Tuning a minibinder against the YoaA acetyltransferase

The starting design is a 66-residue minibinder that rests its second and third helices against its target, the alanine acetyl transferase YoaA from Lacticaseibacillus.

Target sequence: MAKFEKYHPLLSVHYQLDWLTLYKLKDVARLRADRTQAALSGRERDQSVEDTARYVNHSMRLVMSDQALLYGIGDRQTKEFLGSICLWRFDSGMTSAQVRFEQLPETAPEVMQEIVPRVAGFAFFELGLKELYAVLPETAEAAVDLLAGFGFTSAPAHHTRTMPNGEKVPLLQLTLTRDQVADDPAFHF

Starting design: DDDDDDDDDAEVEKLLKKLRKKLKKGDGDSEEVVQLFREIMYLGKRPRFRKEFFNLFEEYLELKIQ

Predicted starting complex, target first:
Amino acid sequence: MAKFEKYHPLLSVHYQLDWLTLYKLKDVARLRADRTQAALSGRERDQSVEDTARYVNHSMRLVMSDQALLYGIGDRQTKEFLGSICLWRFDSGMTSAQVRFEQLPETAPEVMQEIVPRVAGFAFFELGLKELYAVLPETAEAAVDLLAGFGFTSAPAHHTRTMPNGEKVPLLQLTLTRDQVADDPAFHF
Amino acid sequence: DDDDDDDDDAEVEKLLKKLRKKLKKGDGDSEEVVQLFREIMYLGKRPRFRKEFFNLFEEYLELKIQ
């Protein structure tokens, strides 16, 4: 029986992580079409609202088949769409997963400051993962600094990513372990 | 003892009927429609409910494109 669907919503002090379909399709489409976020995540930009609708459908199917935990992030009071965060690429033993997060250009930095440790704590202490990692271009300074501030350690990922301007940029893998944060209340779930 | 799943099935059928009506009219606060999908997902354990869930979800997304 699929269990990932039962983890919607997740809550933090100020935000709600829930199905992408909760949010206006045009807002999700704006995130999906953002050049900077697509480049940081190594994905193509959506070209139309129809592309985004297919993505939202696909994301729900991935959650309901236990392949990914994918969330839209919203303000709990205003319901404003702020970005997305996803756990995916789970290994077969459910010991590690990749985290990917994206935000709208106007989203305040404190949003991910609250969301990242909430999701990491969920990954470690509810799902039982031992390791969480992100893969980012080394030029993604804000995202790299954010993760480093939580104790993620960086190493070369031994790949490059072709950025929208044609430039090839080395990738970093940033890794956090459950053991690193086991006694840190910021990560307790 | 009667199976709690039969009570859930009856509620799921009721929710599906309500959802179909909202989508047919083309009216729908996204929040209300998403809440119906959420309730159907949590209660609808049978494969036929999952199939209809995704059929209606595709219809919903087509309406939002327009």
């Amino acid at each position: 029986m699929a269990k990932f669907e039962k983890y919607h919503p997740l809550l933090s002090v100020h935000y709600q992580l829930d199905w992408l379909t909760l949010y206006k399709l045009k807002d999700v489409a704006r995130l999906r079409a953002d050049r900077t976020q697509a480049a940081l995540s190594g994905r193509e930009r959506d070209q139309s609202v129809e592309d985004t609708a297919r993505y939202v459908n696909h994301s729900m199917r991935l959650v309901m088949s236990d392949q990914a935990l994918l969330y839209g992030i919203g303000d709990r009071q205003t319901k404003e769409f702020l970005g997305s965060i996803c756990l995916w690429r789970f290994d077969s033993g459910m010991t590690s997963a990749q985290v990917r997060f994206e935000q709208l250009p106007e989203t305040a930095p404190e949003v991910m400051q609250e969301i990242v440790p909430r999701v990491a704590g969920f990954a470690f202490f509810e799902l039982g993962l031992k390791e969480l990692y992100a893969v980012l271009p080394e030029t993604a300074e804000a995202a790299v600094d954010l993760l480093a501030g939580f104790g993620f350690t960086s190493a070369p990922a031994h790949h490059t990513r072709t950025m929208p301007n044609g430039e090839k940029v080395p990738l970093l893998q940033l890794t956090l372990t459950r053991d690193q944060v086991a006694d840190d209340p910021a990560f307790h779930f | 003892d009667d199976d709690d799943d039969d009570d859930d099935d009856a509620e799921v059928e009721k929710l599906l009927k309500k959802l179909r009506k909202k989508l047919k009219k083309g009216d729908g606060d996204s929040e209300e429609v998403v809440q119906l999908f959420r309730e159907i997902m949590y209660l609808g354990k049978r494969p036929r409910f999952r199939k209809e869930f995704f059929n209606l979800f595709e219809e919903y997304l087509e309406l939002k494109i327009q």

The binder's second helix lies across target residues E5, H8, D18, W19 and L22, while its third follows a target helix from V49 to M64. All structures and binding effects here, however believable, are computed rather than measured. Each candidate is made from the template, meaning the best design so far, and mutations always refer to the binder.

Candidate 1. In the second helix, binder M41 touches target E5, W19 and M64; in the third, I65 meets target V49, E50 and A53. Does M41V+I65W show enhanced predicted affinity over the template?

Result: No, it is greatly diminished, and no reliable pose emerges. Valine may be too short or tryptophan too bulky, but their effects cannot be separated.

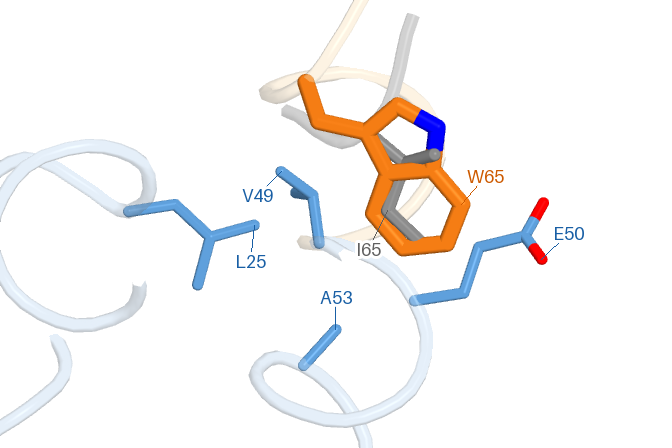
I65W beside target L25, V49, E50 and A53, with the old side chain gray, the new one orange and target residues blue. Only one of the repeated predictions is pictured each time, with dashes for its possible hydrogen bonds; the description keeps to bonds found in a majority of the models.

Candidate 2. Binder S30, in the second helix, has no steady contact with the target. Is S30P predicted to strengthen the binder's hold?

Result: Yes, greatly, and this becomes the template. P30 only grazes target L22, but binder V34, F37 and R38 all gain contact with target W19, while binder E58 loses its hydrogen bond to target N57. Proline restricts the backbone, which may seat the helix better against the target.

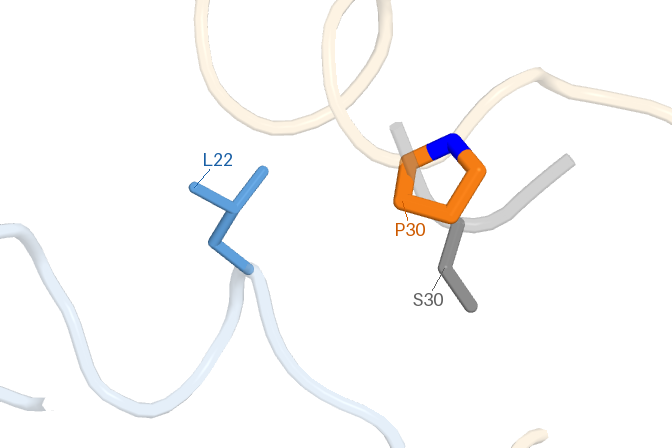
S30P beside target L22.

Candidate 3. Binder F57, in the third helix, sits among target T21, V56, N57 and M60. What is the predicted binding outcome of F57W?

Result: A large reduction, with no dependable placement on the target. The larger indole ring probably overfills a space that suits phenylalanine.

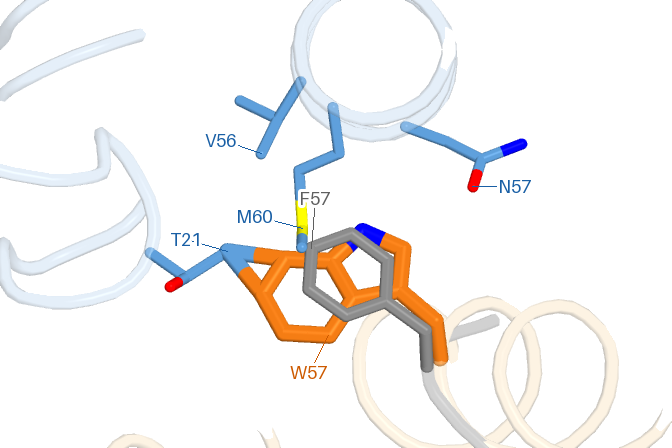
F57W among target T21, V56, N57 and M60.

Candidate 4. One helical turn earlier, binder F53 leans against target M60 and M64. Should F53M be a priority for making?

Result: No, predicted binding falls sharply, and the pose is uncertain. Methionine is also hydrophobic, so this spot may need the shape and rigidity of a ring.

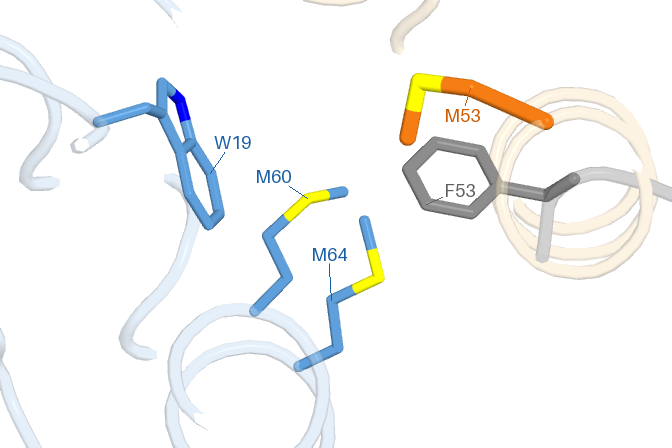
F53M near target W19, M60 and M64.

Candidate 5. Binder F37, in the second helix, touches target W19, and K45, in the following loop, forms a salt bridge with target E5. Judge F37D+K45P: does predicted binding drop?

Result: Yes, steeply, leaving no convincing complex. Aspartate puts a charge at a hydrophobic contact, and proline cannot form the salt bridge and may distort the loop. Either could be responsible.

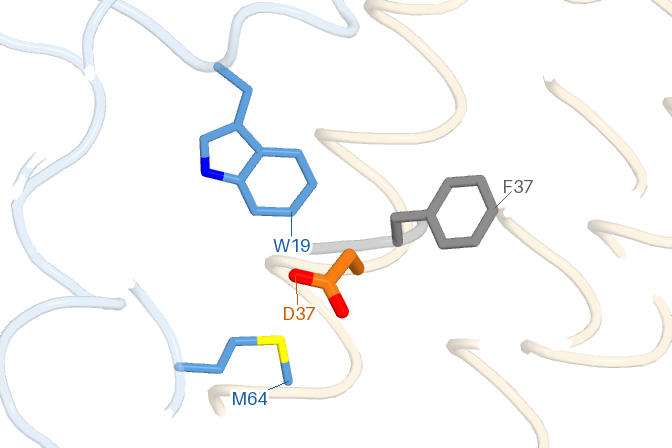
F37D overlaid on the template's pose, with target W19 and M64.

Candidate 6. Binder L61, in the third helix, rests on target A53, V56 and N57. Does L61K enhance the computed affinity?

Result: No, it is much diminished, and the binder cannot be placed reliably. Burying a charge against alanine and valine is likely costly.

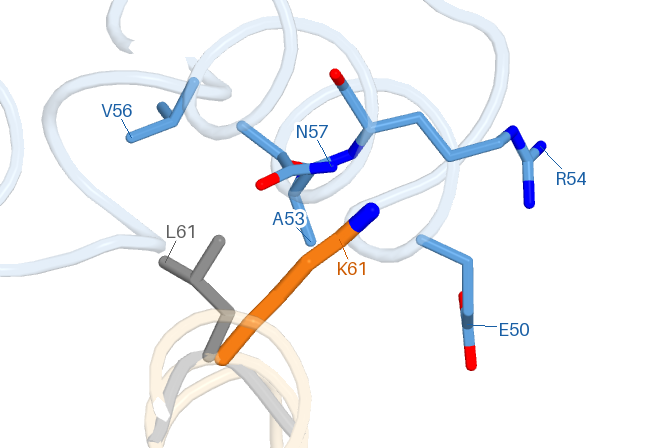
L61K overlaid on the template's pose, with target E50, A53, R54, V56 and N57.

Candidate 7. Binder R50, in the third helix, forms a salt bridge with target E5 and touches target M64. Does R50I strengthen the modelled hold?

Result: No, predicted binding gets weaker. Isoleucine still touches target M64 but cannot pair with E5, so the lost salt bridge is the likely cause.

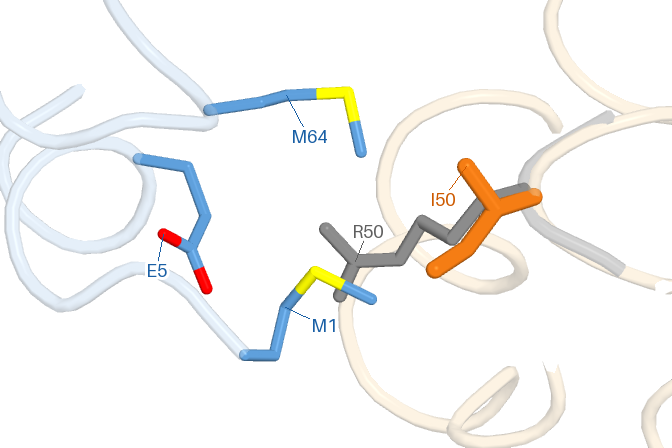
R50I near target M1, E5 and M64.

Candidate 8. In the second helix, binder M41 contacts target E5, W19 and M64, and its neighbor Y42 lies against target K6. What is the expected binding outcome of M41R+Y42Q?

Result: A large reduction, without a trustworthy pose. Arginine may be too polar for the tryptophan and methionine it faces, though losing the tyrosine ring could also matter.

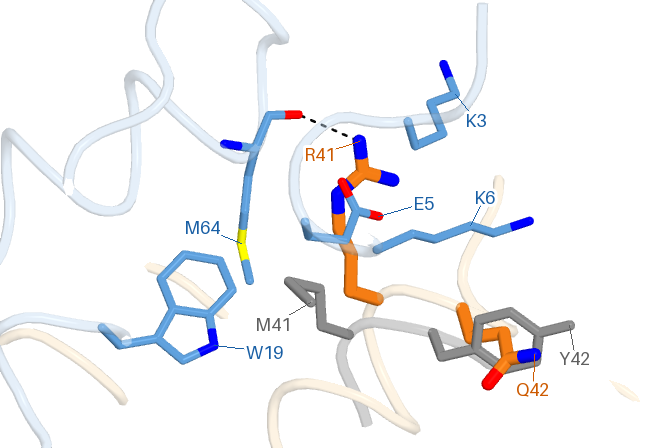
M41R+Y42Q with target K3, E5, K6, W19 and M64.

Candidate 9. Binder K64, late in the third helix, hydrogen-bonds to the backbone of target T21 and Y23 and touches target L25. Does K64F deserve priority?

Result: No, computed binding falls a long way, and no clear pose remains. A phenyl ring cannot donate those hydrogen bonds, which probably anchor this end of the helix.

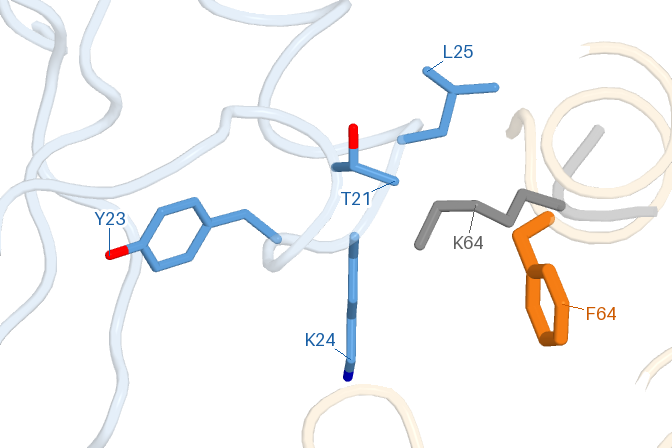
K64F overlaid on the template's pose, with target T21, Y23, K24 and L25.

Candidate 10. Binder R50 pairs with target E5 and touches target M64; a turn along, binder F54 covers target M60, R61 and M64. Judge R50Y+F54N: does modelled binding drop?

Result: Yes, heavily, and the binder's position is uncertain. The pair removes both a positive charge and a hydrophobic ring, and both losses may contribute.

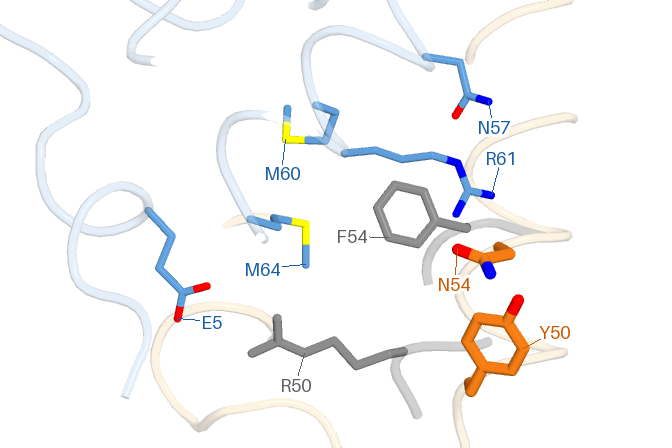
R50Y+F54N overlaid on the template's pose, with target E5, N57, M60, R61 and M64.

Candidate 11. Binder L61 lies against target A53, V56 and N57. Does L61R show enhanced predicted affinity over the template?

Result: No, it is greatly diminished, with no credible pose. As with lysine, a long, charged side chain seems ill suited to this largely nonpolar patch.

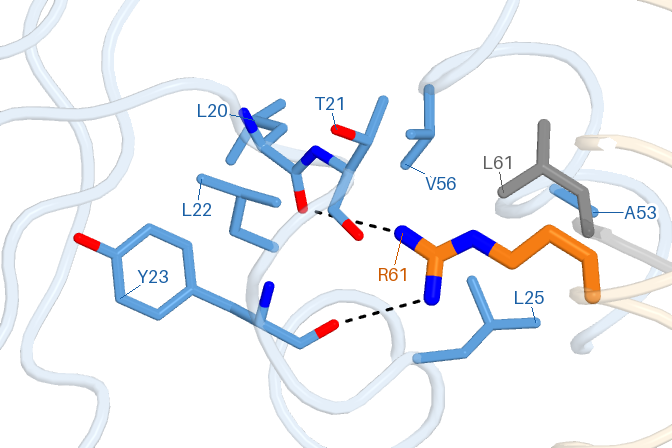
L61R with target L20, T21, L22, Y23, L25, A53 and V56.

Candidate 12. Binder F54 presses its ring against target M60, R61 and M64. Is F54M expected to strengthen the binder's hold?

Result: No, predicted binding gets much weaker. Methionine reaches the same residues, while binder E58 gains contact with target N57 and binder Y42 loses contact with target K6. These small shifts do not explain so large a loss.

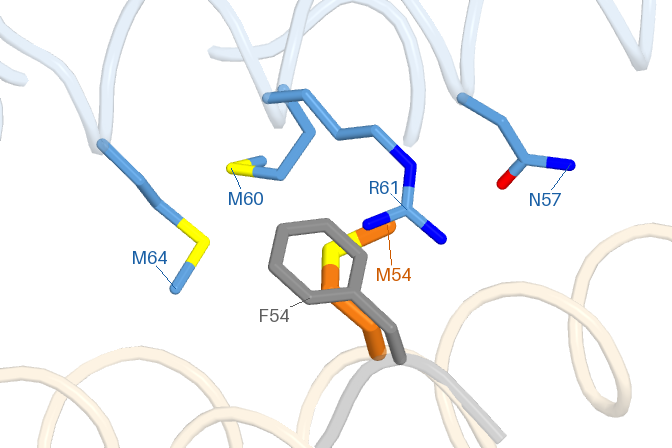
F54M beside target N57, M60, R61 and M64.

Candidate 13. Along the third helix, binder F54 meets target M60, R61 and M64, and binder L61 meets target A53, V56 and N57. What is the predicted binding outcome of F54L+L61V?

Result: An improvement, and both mutations join S30P in the template. L54 keeps target R61 and M64, and V61 keeps target A53 and N57. Elsewhere, binder R38 gains a hydrogen bond to the backbone of target H8, binder E58 touches target N57, and binder K45 loses its salt bridge to target E5. Compact, branched side chains may let the helices settle more favorably, but neither mutation can be credited alone.

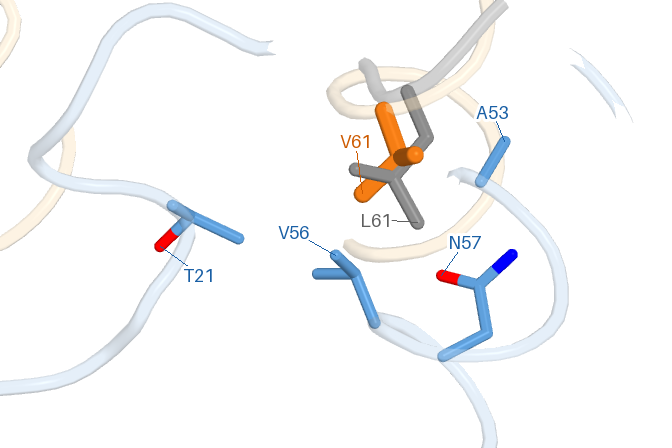
L61V near target T21, A53, V56 and N57.

Candidate 14. Binder R38, in the second helix, hydrogen-bonds to the backbone of target H8 and forms a salt bridge with target D18. Should R38K be prioritized?

Result: Yes, predicted binding rises, and R38K enters the template. Lysine keeps both interactions and also nestles against target H8 and W19. Binder F57 gains contact with target W19, and binder K64 now packs against target T21. The slimmer charged tip may fit this site better.

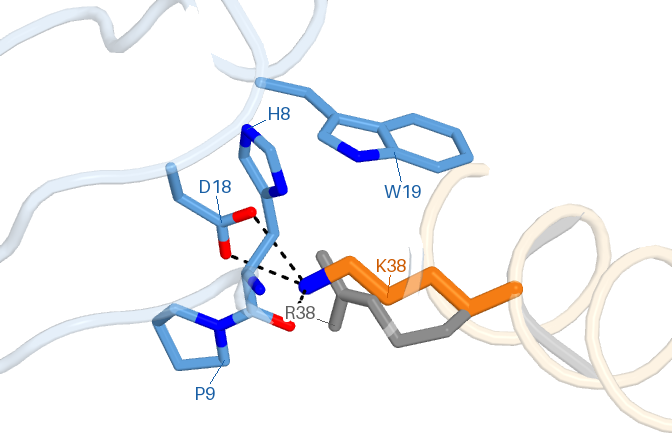
R38K among target H8, P9, D18 and W19.

Candidate 15. In the second helix, binder V34 touches target W19, T21 and L22; in the third, E58 contacts target N57 and forms a salt bridge with target R61. Judge V34E+E58H: does computed binding drop?

Result: Yes, sharply, and no reliable complex is found. Glutamate brings charge to a hydrophobic contact, and histidine gives up the charge that pairs with target R61. Either or both may be to blame.

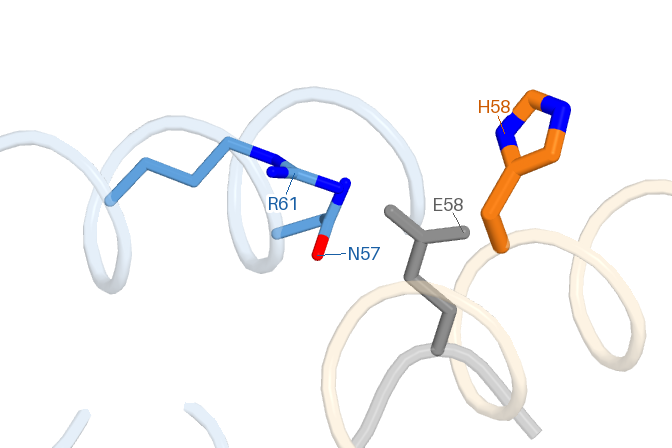
E58H beside target N57 and R61.

The best design overall is candidate 14, carrying S30P+R38K+F54L+L61V. It is predicted to bind far better than the starting design, and its interface is modelled with confidence.

Final design: DDDDDDDDDAEVEKLLKKLRKKLKKGDGDPEEVVQLFKEIMYLGKRPRFRKEFLNLFEEYVELKIQ

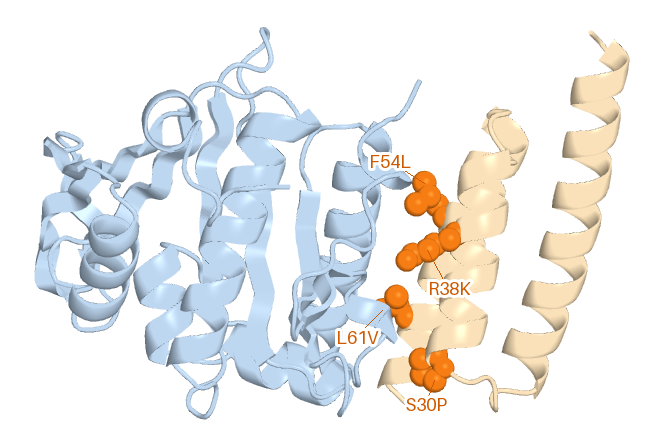
The whole final complex, with the target pale blue, the binder pale orange and side chains that differ from the start as orange spheres.

For this target, the predictions favor a hydrophobic binder face of V34, F37, M41, F53 and F57, gathered around target W19 and extending to T21, M60 and M64. They prefer proline to serine at binder position 30, phenylalanine at 53 and 57, and leucine at 54 together with valine at 61. Around that core they favor matched polar partners: binder K38 with target D18 and the H8 backbone, binder R50 with target E5, and binder K64 with the backbone of target T21 and Y23.

The predictions argue against long, positively charged side chains at binder position 61, tryptophan at 57, methionine at 53 or 54, and hydrophobic replacements for R50 or K64. Charges at 34, 37 and 41 also look unfavorable, although that evidence comes only from paired mutations.